# Tuning a minibinder against a Gemella ERF family protein

The target, an ERF family protein from an unclassified Gemella (possibly a single domain of it): MKKLQKARVLLQEKQLKKSGLNPFQKFKYFELQDFLPRVNEIFESLDLYSHFDLYKEVAKLTIKDNETDEKVQFTSPIQKLEGAKMQDIGATITYAKRYLYMNALEIAENDIIDAKNQEERKARQALKDANTAKDKEEIIKNINDNVDPVQVTKWLKANGYETLNDVSGEVLATLWKNYLENLKQKKN

The starting binder, 65 residues long: SEEDEREIRRLERILEILEEALETLNEAARDGELSDGDFFDLVGNIAIAMSIVRSRIAALRARQQ

Structure prediction before any mutation:
């Protein structure tokens, strides 16, 4: 259908924002409200009509050209609805509707790529944090061994810290590099 | 954006100035012109300032991507 391809291009020109957040895996995703208003505007402008139908085992999205009566259909299997609670039926409708519209309009869903990239960033950061923690522990020991505890406590309090562990490794490394090297040069 | 790029350049210049201040403090401490306590305080506070500036640069660069 020629008008559907035009709708996809027009939608791609919009900058859609994801409003959904999975708090356990910390990735963003599209909700229906993020794109449906734009889709409806575009369909109205192209004289397209769409409707969503839910059957026992299948969800369908039909897009119709009102000028030619040409139709395209998109389908998805769904969980069987017999005996389902109303909350489960509502969730099934929402997921299937979101899925079918995103497929029909080719809305790029980066959830798998975003989640994988986020997991890789977390793993890299955790490794960096572990290496920094070993260096930080050594630096803290060296500061405690070489600097007046009263001065350390005064500086921590003035800057809103409770302990040297609260201070970032970057700050501690800069502080120690400059302080110890000058103390060594003054010795003797 | 062009505003973000200009802000990043200003922040990078501030980092250079802070690095130069650390070098000057190191020289003053070696020459005995600062107490050990004053040196610790000044280096520590400059280290915090540098960390804040670096975090702001990182946030601006992330916003551009």
């Amino acid at each position: 259908m020629k008008k559907l391809q035009k709708a996809r291009v027009l939608l791609q020109e919009k900058q859609l924002k994801k409003s959904g957040l999975n708090p356990f895996q910390k990735f963003k995703y599209f909700e229906l409200q993020d794109f449906l208003p734009r889709v409806n505007e575009i369909f109205e402008s192209l004289d397209l009509y769409s409707h969503f139908d839910l059957y026992k085992e299948v969800a369908k999205l039909t897009i119709k050209d009102n000028e030619t009566d040409e139709k395209v259909q998109f389908t998805s299997p769904i969980q069987k609805l017999e005996g389902a609670k109303m909350q489960d039926i509502g969730a099934t409708i929402t997921y299937a509707k979101r899925y079918l519209y995103m497929n029909a309009l080719e809305i790029a869903e980066n959830d798998i790529i975003d989640a994988k990239n986020q997991e890789e960033r977390k793993a890299r950061q955790a490794l960096k944090d572990a290496n920094t923690a070993k260096d930080k522990e050594e630096i803290i020991k060296n500061i405690n061994d070489n600097v007046d505890p009263v001065q350390v406590t005064k500086w921590l309090k003035a800057n809103g810290y409770e302990t040297l562990n609260d201070v970032s490794g970057e700050v501690l490394a800069t502080l120690w590099k400059n302080y110890l090297e000058n103390l060594k040069q003054k010795k003797n | 954006s062009e505003e973000d790029e200009r802000e990043i350049r200003r922040l990078e210049r501030i980092l250079e100035i802070l690095e130069e201040a650390l070098e000057t403090l190191n020289e003053a401490a070696r020459d005995g012109e600062l107490s050990d306590g004053d040196f610790f305080d000044l280096v520590g506070n400059i280290a915090i300032a540098m960390s804040i500036v670096r975090s702001r640069i990182a946030a601006l660069r992330a916003r551009q991507q």

The site is a mostly helical surface near the end of the target sequence. Target Ile143, Val147, Val152, Trp155, Val171, Leu175 and Tyr179 form a hydrophobic patch, accompanied by polar residues such as Gln151, Glu170, Asn178 and Lys186. The binder has two helices, and the second makes most of the starting contacts.

All structures here are computed models, and all binding outcomes are predictions drawn from them, not measurements. Each trial mutates the parent, meaning the best design so far, and is compared with it.

## 1. p.Asn26Gln

What happens when binder Asn26, on helix 1 and just grazing target Asn178 and Asn182, becomes glutamine?

The result is a large predicted gain, and this variant becomes the parent. Gln26 hydrogen-bonds to the backbone and side chain of target Asn178, and to target Glu181. Glutamine carries the same amide on a side chain one methylene longer, which probably brings it within reach of these partners.

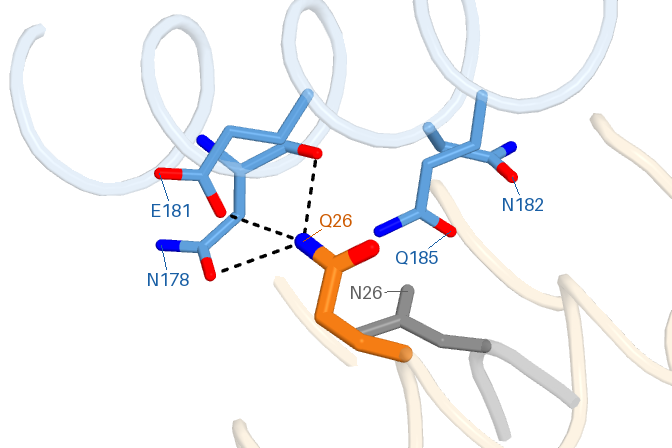
Binder p.Asn26Gln beside target Asn178, Glu181, Asn182 and Gln185, with the old side chain gray, the new one orange and target residues blue. Here and below, any dashes link polar atoms that lie close in one sampled model; the text goes by what most predictions agree on, which may be fewer bonds.

## 2. p.Glu16Asp

Does it matter if binder Glu16, a helix 1 residue with no lasting target contact, is shortened to aspartate?

Predicted binding is essentially unchanged, and the parent stays. Asp16 keeps the negative charge and likewise finds no steady partner.

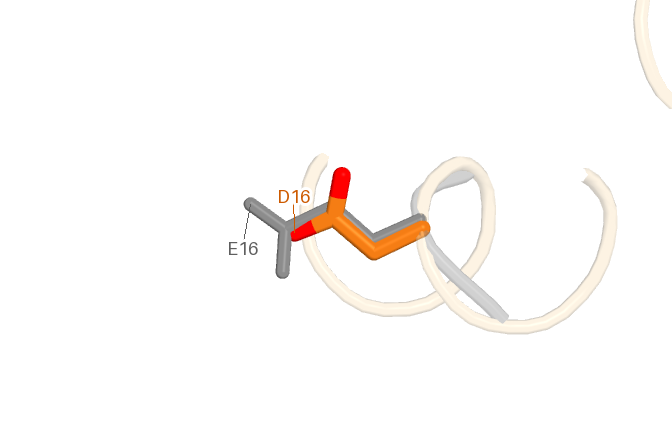
Binder p.Glu16Asp in an overlay, with no target residue near enough to draw.

## 3. p.Phe40Trp

Binder Phe40, on helix 2, nestles among target Ile143, Val147, Gln151, Val152, Trp155, Leu175 and Tyr179. How does tryptophan fare there?

The mutation is predicted to weaken binding and is dropped. Trp40 touches the same residues, so the contacts alone do not explain the loss. Its larger ring system may fit the space less comfortably.

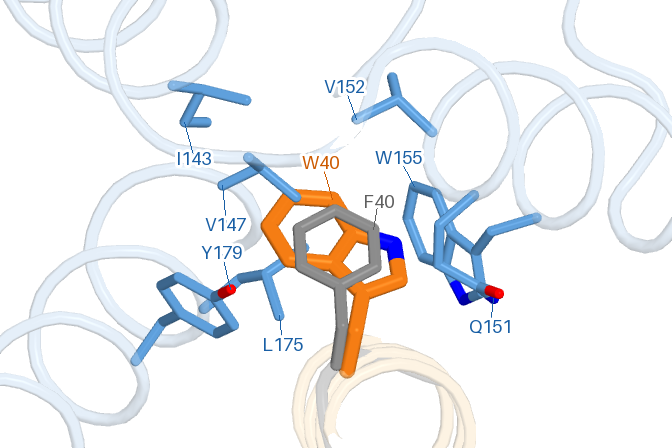
Binder p.Phe40Trp among target Ile143, Val147, Gln151, Val152, Trp155, Leu175 and Tyr179.

## 4. p.Glu12Gln, p.Phe39Lys and p.Ala47Val

On binder helix 2, Phe39 lies against target Asn178, Tyr179 and Asn182, and Ala47 against target Val171 and Thr174. What if they become lysine and valine, while Glu12, with no steady contact on helix 1, becomes glutamine?

Computed binding goes down sharply, and the parent is retained. The variant cannot be placed reliably on the target. Lysine puts a charge where an aromatic ring packed, and valine may crowd alanine's space, but the effects cannot be separated.

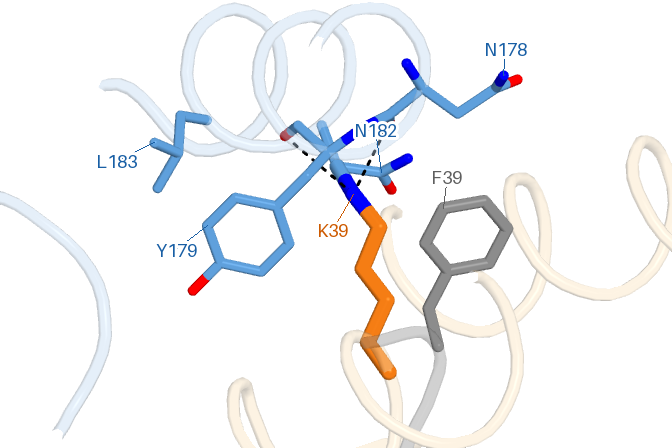
Binder p.Phe39Lys with target Asn178, Tyr179, Asn182 and Leu183.

## 5. p.Arg30Lys

In the parent, Arg30 on binder helix 1 only brushes target Gln185. What does lysine do in its place?

The predicted effect is about neutral, so arginine stays. Lys30 meets Gln185 just as lightly, suggesting that either long, positive side chain serves here.

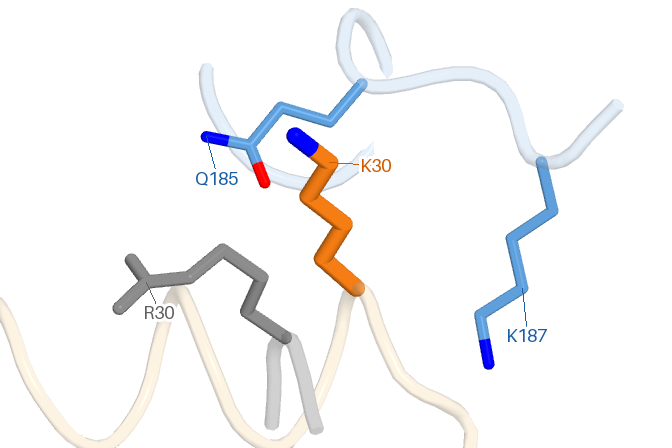
Binder p.Arg30Lys near target Gln185 and Lys187.

## 6. p.Phe40Met

How does methionine compare with binder Phe40, whose ring reaches across the target's hydrophobic patch?

Predicted binding is greatly reduced, and the mutation is discarded. Met40 still meets target Val152, Trp155 and Leu175 but loses Ile143, Val147, Gln151 and Tyr179. The backbone hydrogen bond from binder Gly37 to target Gln151 also goes, though binder Gln26 gains packing against target Asn182. A slim, flexible chain apparently cannot fill the space as the ring does. Taken with the tryptophan result, this suggests that shape matters as well as hydrophobicity.

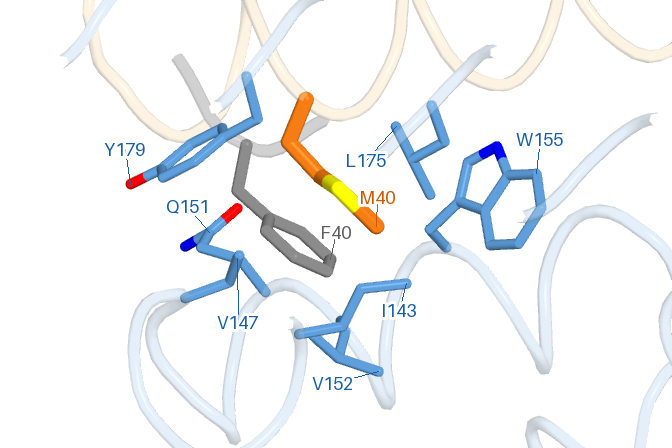
Binder p.Phe40Met among target Ile143, Val147, Gln151, Val152, Trp155, Leu175 and Tyr179.

## 7. p.Arg61Glu

Binder Arg61, late in helix 2, has no stable partner on the target. What follows from reversing its charge with glutamate?

Computed binding stays about level, and the parent is kept. The binder shifts its position, and Glu61 forms salt bridges with target Arg121 and Arg124, also packing against Arg121. Binder Asp41 comes to rest on target Trp155. These added contacts bring no clear benefit, perhaps because pairing charges costs them favorable interactions with water.

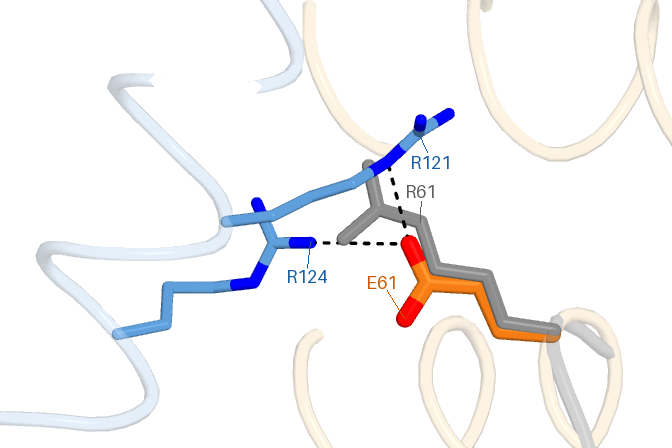
Binder p.Arg61Glu in an overlay, with target Arg121 and Arg124.

## 8. p.Arg9Met

What does methionine change at binder Arg9, which sits early in helix 1 without a persistent target contact?

Predicted binding is much the same, and the mutation is not kept. Met9 does not engage the target either, so neither side chain appears to contribute to the interface.

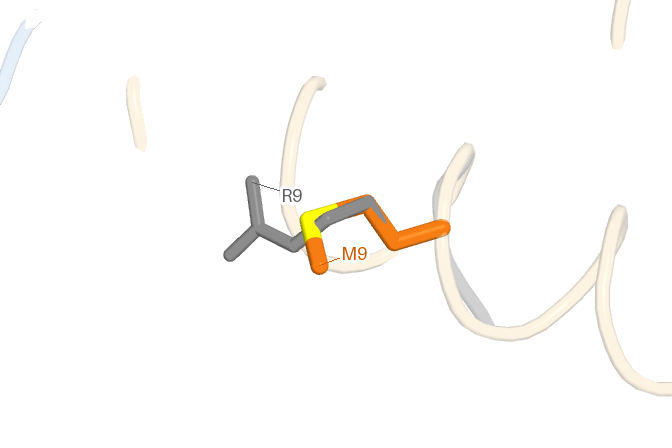
Binder p.Arg9Met in an overlay, with no target residue within drawing range.

## 9. p.Phe40Ile, p.Val43Thr and p.Arg54Lys

Along binder helix 2, Phe40 occupies the hydrophobic patch, Val43 rests on target Leu175 and Asn178, and Arg54 forms a salt bridge with target Glu170. What if they become isoleucine, threonine and lysine?

A large predicted loss follows, and the parent stands. Ile40 reaches only target Val147, Gln151 and Tyr179, while Thr43 keeps Asn178 but loses Leu175. Lys54 preserves the salt bridge. Thinner hydrophobic packing is the likely cause, although this trial isolates none of the mutations.

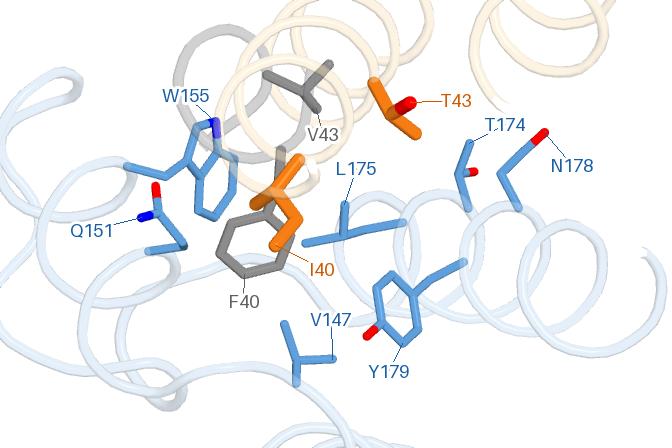
Binder p.Phe40Ile and p.Val43Thr with target residues including Val147, Gln151, Leu175, Asn178 and Tyr179.

## 10. p.Arg54Lys

What happens when binder Arg54, the partner of target Glu170, is the only residue changed, again to lysine?

Computed binding hardly moves, and arginine is retained. Lys54 makes the same salt bridge, and binder Asp41 picks up packing against target Trp155. Either positive residue seems adequate, which points to positions 40 and 43, singly or together, as the source of the previous loss.

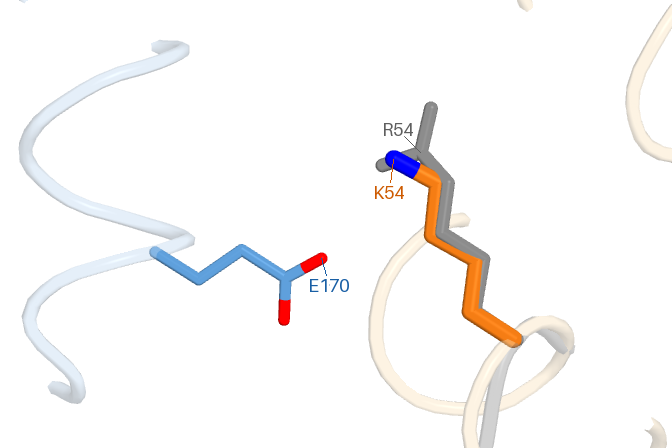
Binder p.Arg54Lys in an overlay, with target Glu170.

## 11. p.Gly44Met

Binder Gly44, on helix 2, makes only glancing contact with target Trp155, Val171 and Leu175. What comes of giving it a methionine side chain?

This is predicted to weaken binding severely, so glycine stays. No dependable bound arrangement emerges. Glycine probably lets the helix lie close to the target, leaving too little room for methionine despite the hydrophobic surroundings.

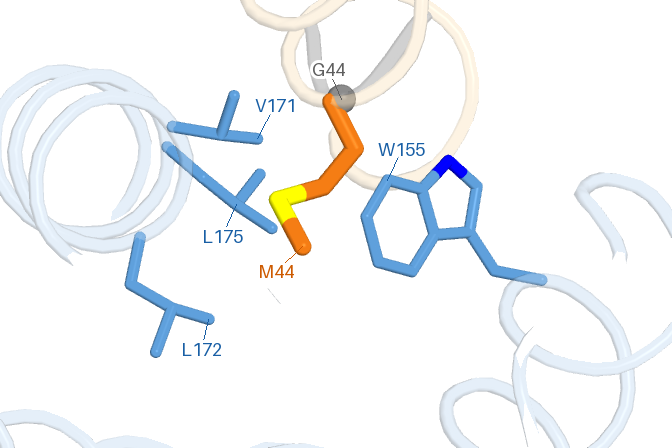
Binder p.Gly44Met in an overlay, with target Trp155, Val171, Leu172 and Leu175.

## 12. p.Arg9Ser, p.Val43Pro and p.Gly44Val

Binder Arg9 has no regular target contact, Val43 leans on target Leu175 and Asn178, and Gly44 skims target Trp155, Val171 and Leu175. How do serine, proline and valine do at these positions?

The predicted effect is strongly negative, and none is carried forward. The binder's placement becomes uncertain. Proline lacks the backbone NH that a helix uses for hydrogen bonding, and valine may crowd position 44, as suspected for methionine. Either could be responsible.

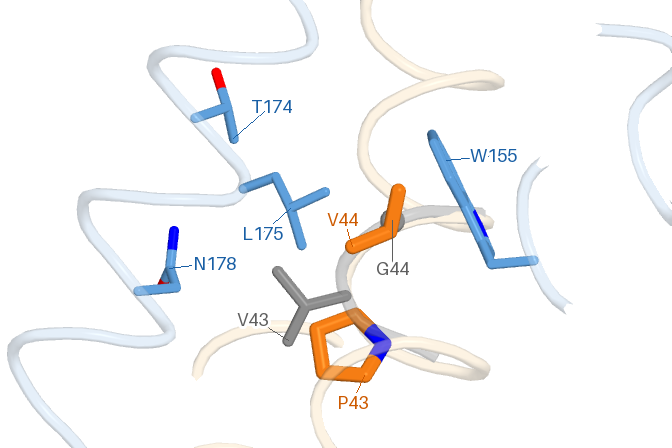
Binder p.Gly44Val and p.Val43Pro in an overlay, with target Trp155, Thr174, Leu175 and Asn178.

## 13. p.Glu5Tyr, p.Leu22His and p.Val43Ala

On binder helix 1, Glu5 lacks a steady partner and Leu22 lightly meets target Thr174 and Asn178. What if they become tyrosine and histidine, while binder Val43, set against target Leu175 and Asn178, becomes alanine?

Computed binding goes far down, leaving the parent in place. The modeled complex is too uncertain for its contacts to be read. Alanine may leave a gap over Leu175, and histidine may disturb packing between the binder's helices, but neither idea is tested separately.

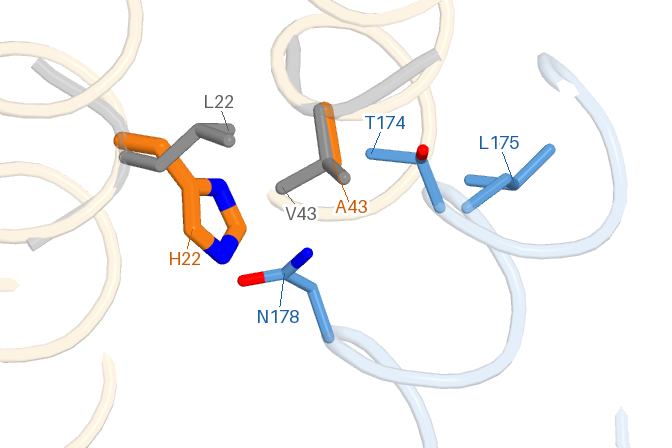
Binder p.Val43Ala and p.Leu22His in an overlay, with target Thr174, Leu175 and Asn178.

## 14. p.Ala47Lys

Binder Ala47 sets its methyl group against target Val171 and Thr174. What is the effect of lysine there?

It brings a large predicted loss and is dropped. The model finds no trustworthy way to seat the binder. A long, charged side chain probably suits this close, largely nonpolar contact poorly. A need for small size would also fit trial 4, where valine appears here alongside other mutations.

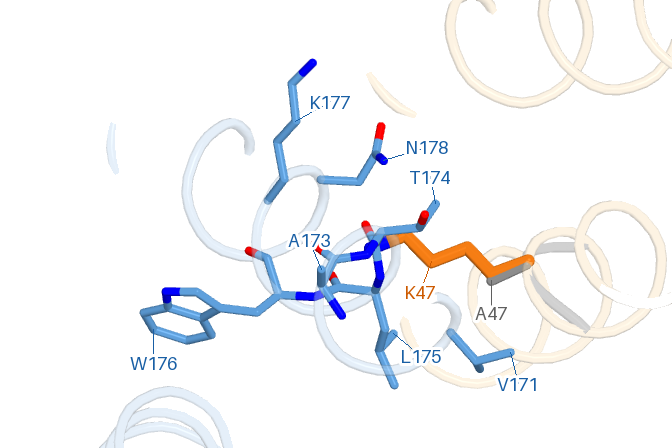
Binder p.Ala47Lys in an overlay, with target residues including Val171, Thr174 and Leu175.

## 15. p.Gln26Arg, p.Arg30Ile and p.Asp41Asn

Binder Gln26 hydrogen-bonds to target Asn178 and Glu181, binder Arg30 grazes target Gln185, and binder Asp41, on helix 2, hydrogen-bonds to target Gln151. What do arginine, isoleucine and asparagine do in their places?

Predicted binding is reduced, and the parent remains. Arg26 forms a salt bridge with Glu181 and a hydrogen bond to Asn178, but loses the bond to that residue's backbone. Ile30 packs against Gln185, while Asn41 gives up Gln151 and only brushes target Trp155. The lost hydrogen bonds may outweigh the new contacts, though no single mutation can be blamed.

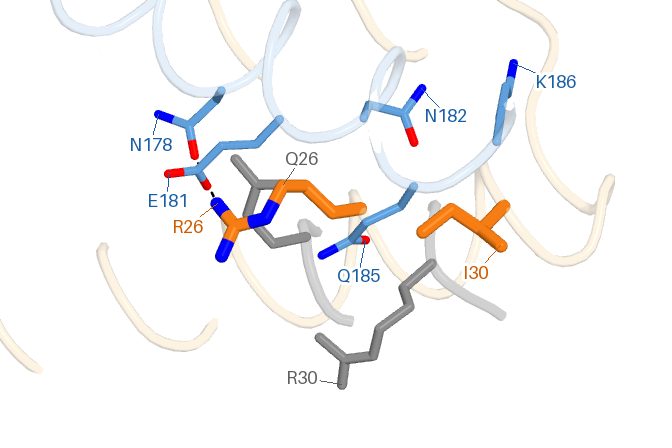
Binder p.Gln26Arg and p.Arg30Ile with target Asn178, Glu181, Asn182, Gln185 and Lys186.

## 16. p.Thr24Arg, p.Ala29Ser and p.Ser51Ala

On binder helix 1, Thr24 makes no sustained contact and Ala29 scarcely reaches target Asn182 and Lys186. On binder helix 2, Ser51 hydrogen-bonds to target Glu170. What if they become arginine, serine and alanine?

Predicted binding is improved, and all three mutations pass into the new parent. Ser29 hydrogen-bonds to Asn182 and Lys186. Arg24 has no steady partner, and Ala51 only skims target Glu170 and Val171. Nearby, the backbone of binder Gln26 gains a hydrogen bond to target Gln185, and binder Asp36 now packs against target Tyr179 and hydrogen-bonds to Asn182. The richer polar network around the new hydroxyl plausibly explains the gain, but the credit belongs to the set.

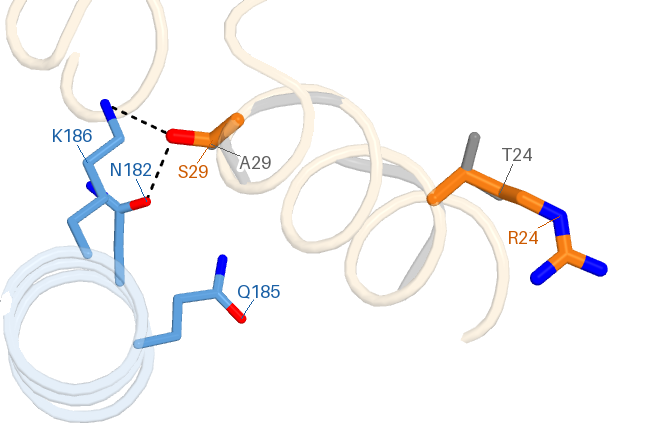
Binder p.Ala29Ser and p.Thr24Arg in an overlay, with target Asn182, Gln185 and Lys186.

## 17. p.Gly37Ala

Binder Gly37, on helix 2, hydrogen-bonds through its backbone to target Gln151. Does alanine make a difference?

Predicted binding is practically unchanged, so glycine is kept. Ala37 preserves the bond and adds packing against Gln151. There seems to be room for a methyl group, but little reward for it.

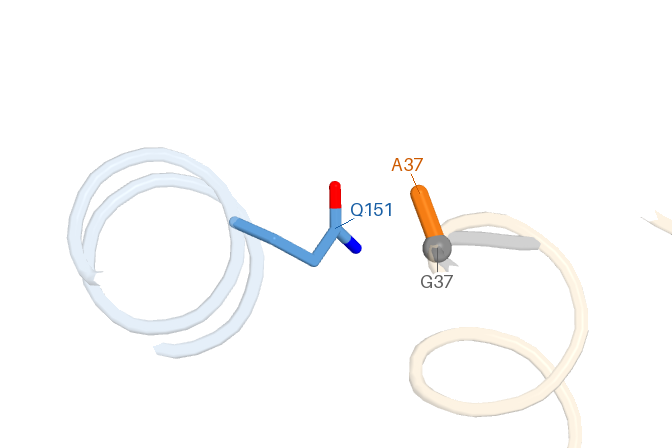
Binder p.Gly37Ala beside target Gln151.

## The resulting design

The best design overall comes from trial 16: SEEDEREIRRLERILEILEEALERLQEASRDGELSDGDFFDLVGNIAIAMAIVRSRIAALRARQQ

It carries p.Thr24Arg, p.Asn26Gln, p.Ala29Ser and p.Ser51Ala. Its predicted binding is greatly improved over the start, and its interface is modeled with confidence.

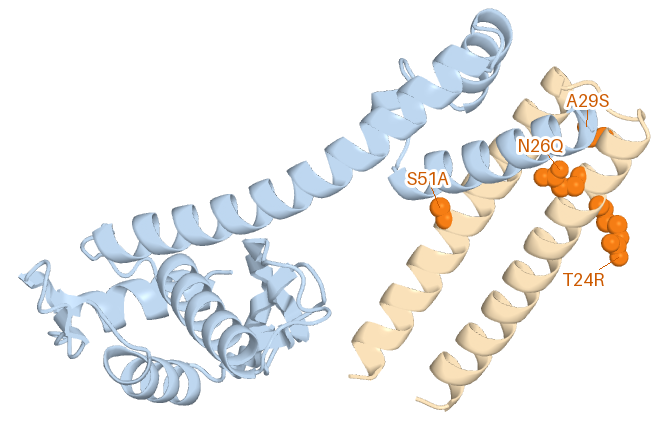
The whole final complex, with the target pale blue, the binder pale orange and the side chains that differ from the start as orange spheres.

## What does this target want from a binder?

The predictions favor a closely fitted hydrophobic face on binder helix 2. Position 40 does best with phenylalanine, ahead of both tryptophan and methionine. Around it, binder Phe39 lies on target Tyr179 and binder Val43 on target Leu175, though both are varied only in combinations. Binder Ile48 packs against target Trp155 and Asn159, and binder Asn45 hydrogen-bonds to them, but neither is tested. Small residues appear to suit binder positions 44 and 47, where glycine and alanine probably permit a close approach.

At the polar edge, the predictions favor hydrogen-bonding groups with suitable reach. Binder Gln26, facing target Asn178 and Glu181, is the clearest case. Binder Ser29 and Asp36 engage target Asn182 and Lys186, and either arginine or lysine at binder position 54 pairs with target Glu170.

The predictions argue against replacing binder Phe40 or adding bulk at positions 44 and 47. Less directly, they disfavor lysine at 39 and proline, alanine or threonine at 43. The single mutations tried outside the main site, at binder positions 9, 16 and 61, offer no clear predicted gain, even when they add salt bridges.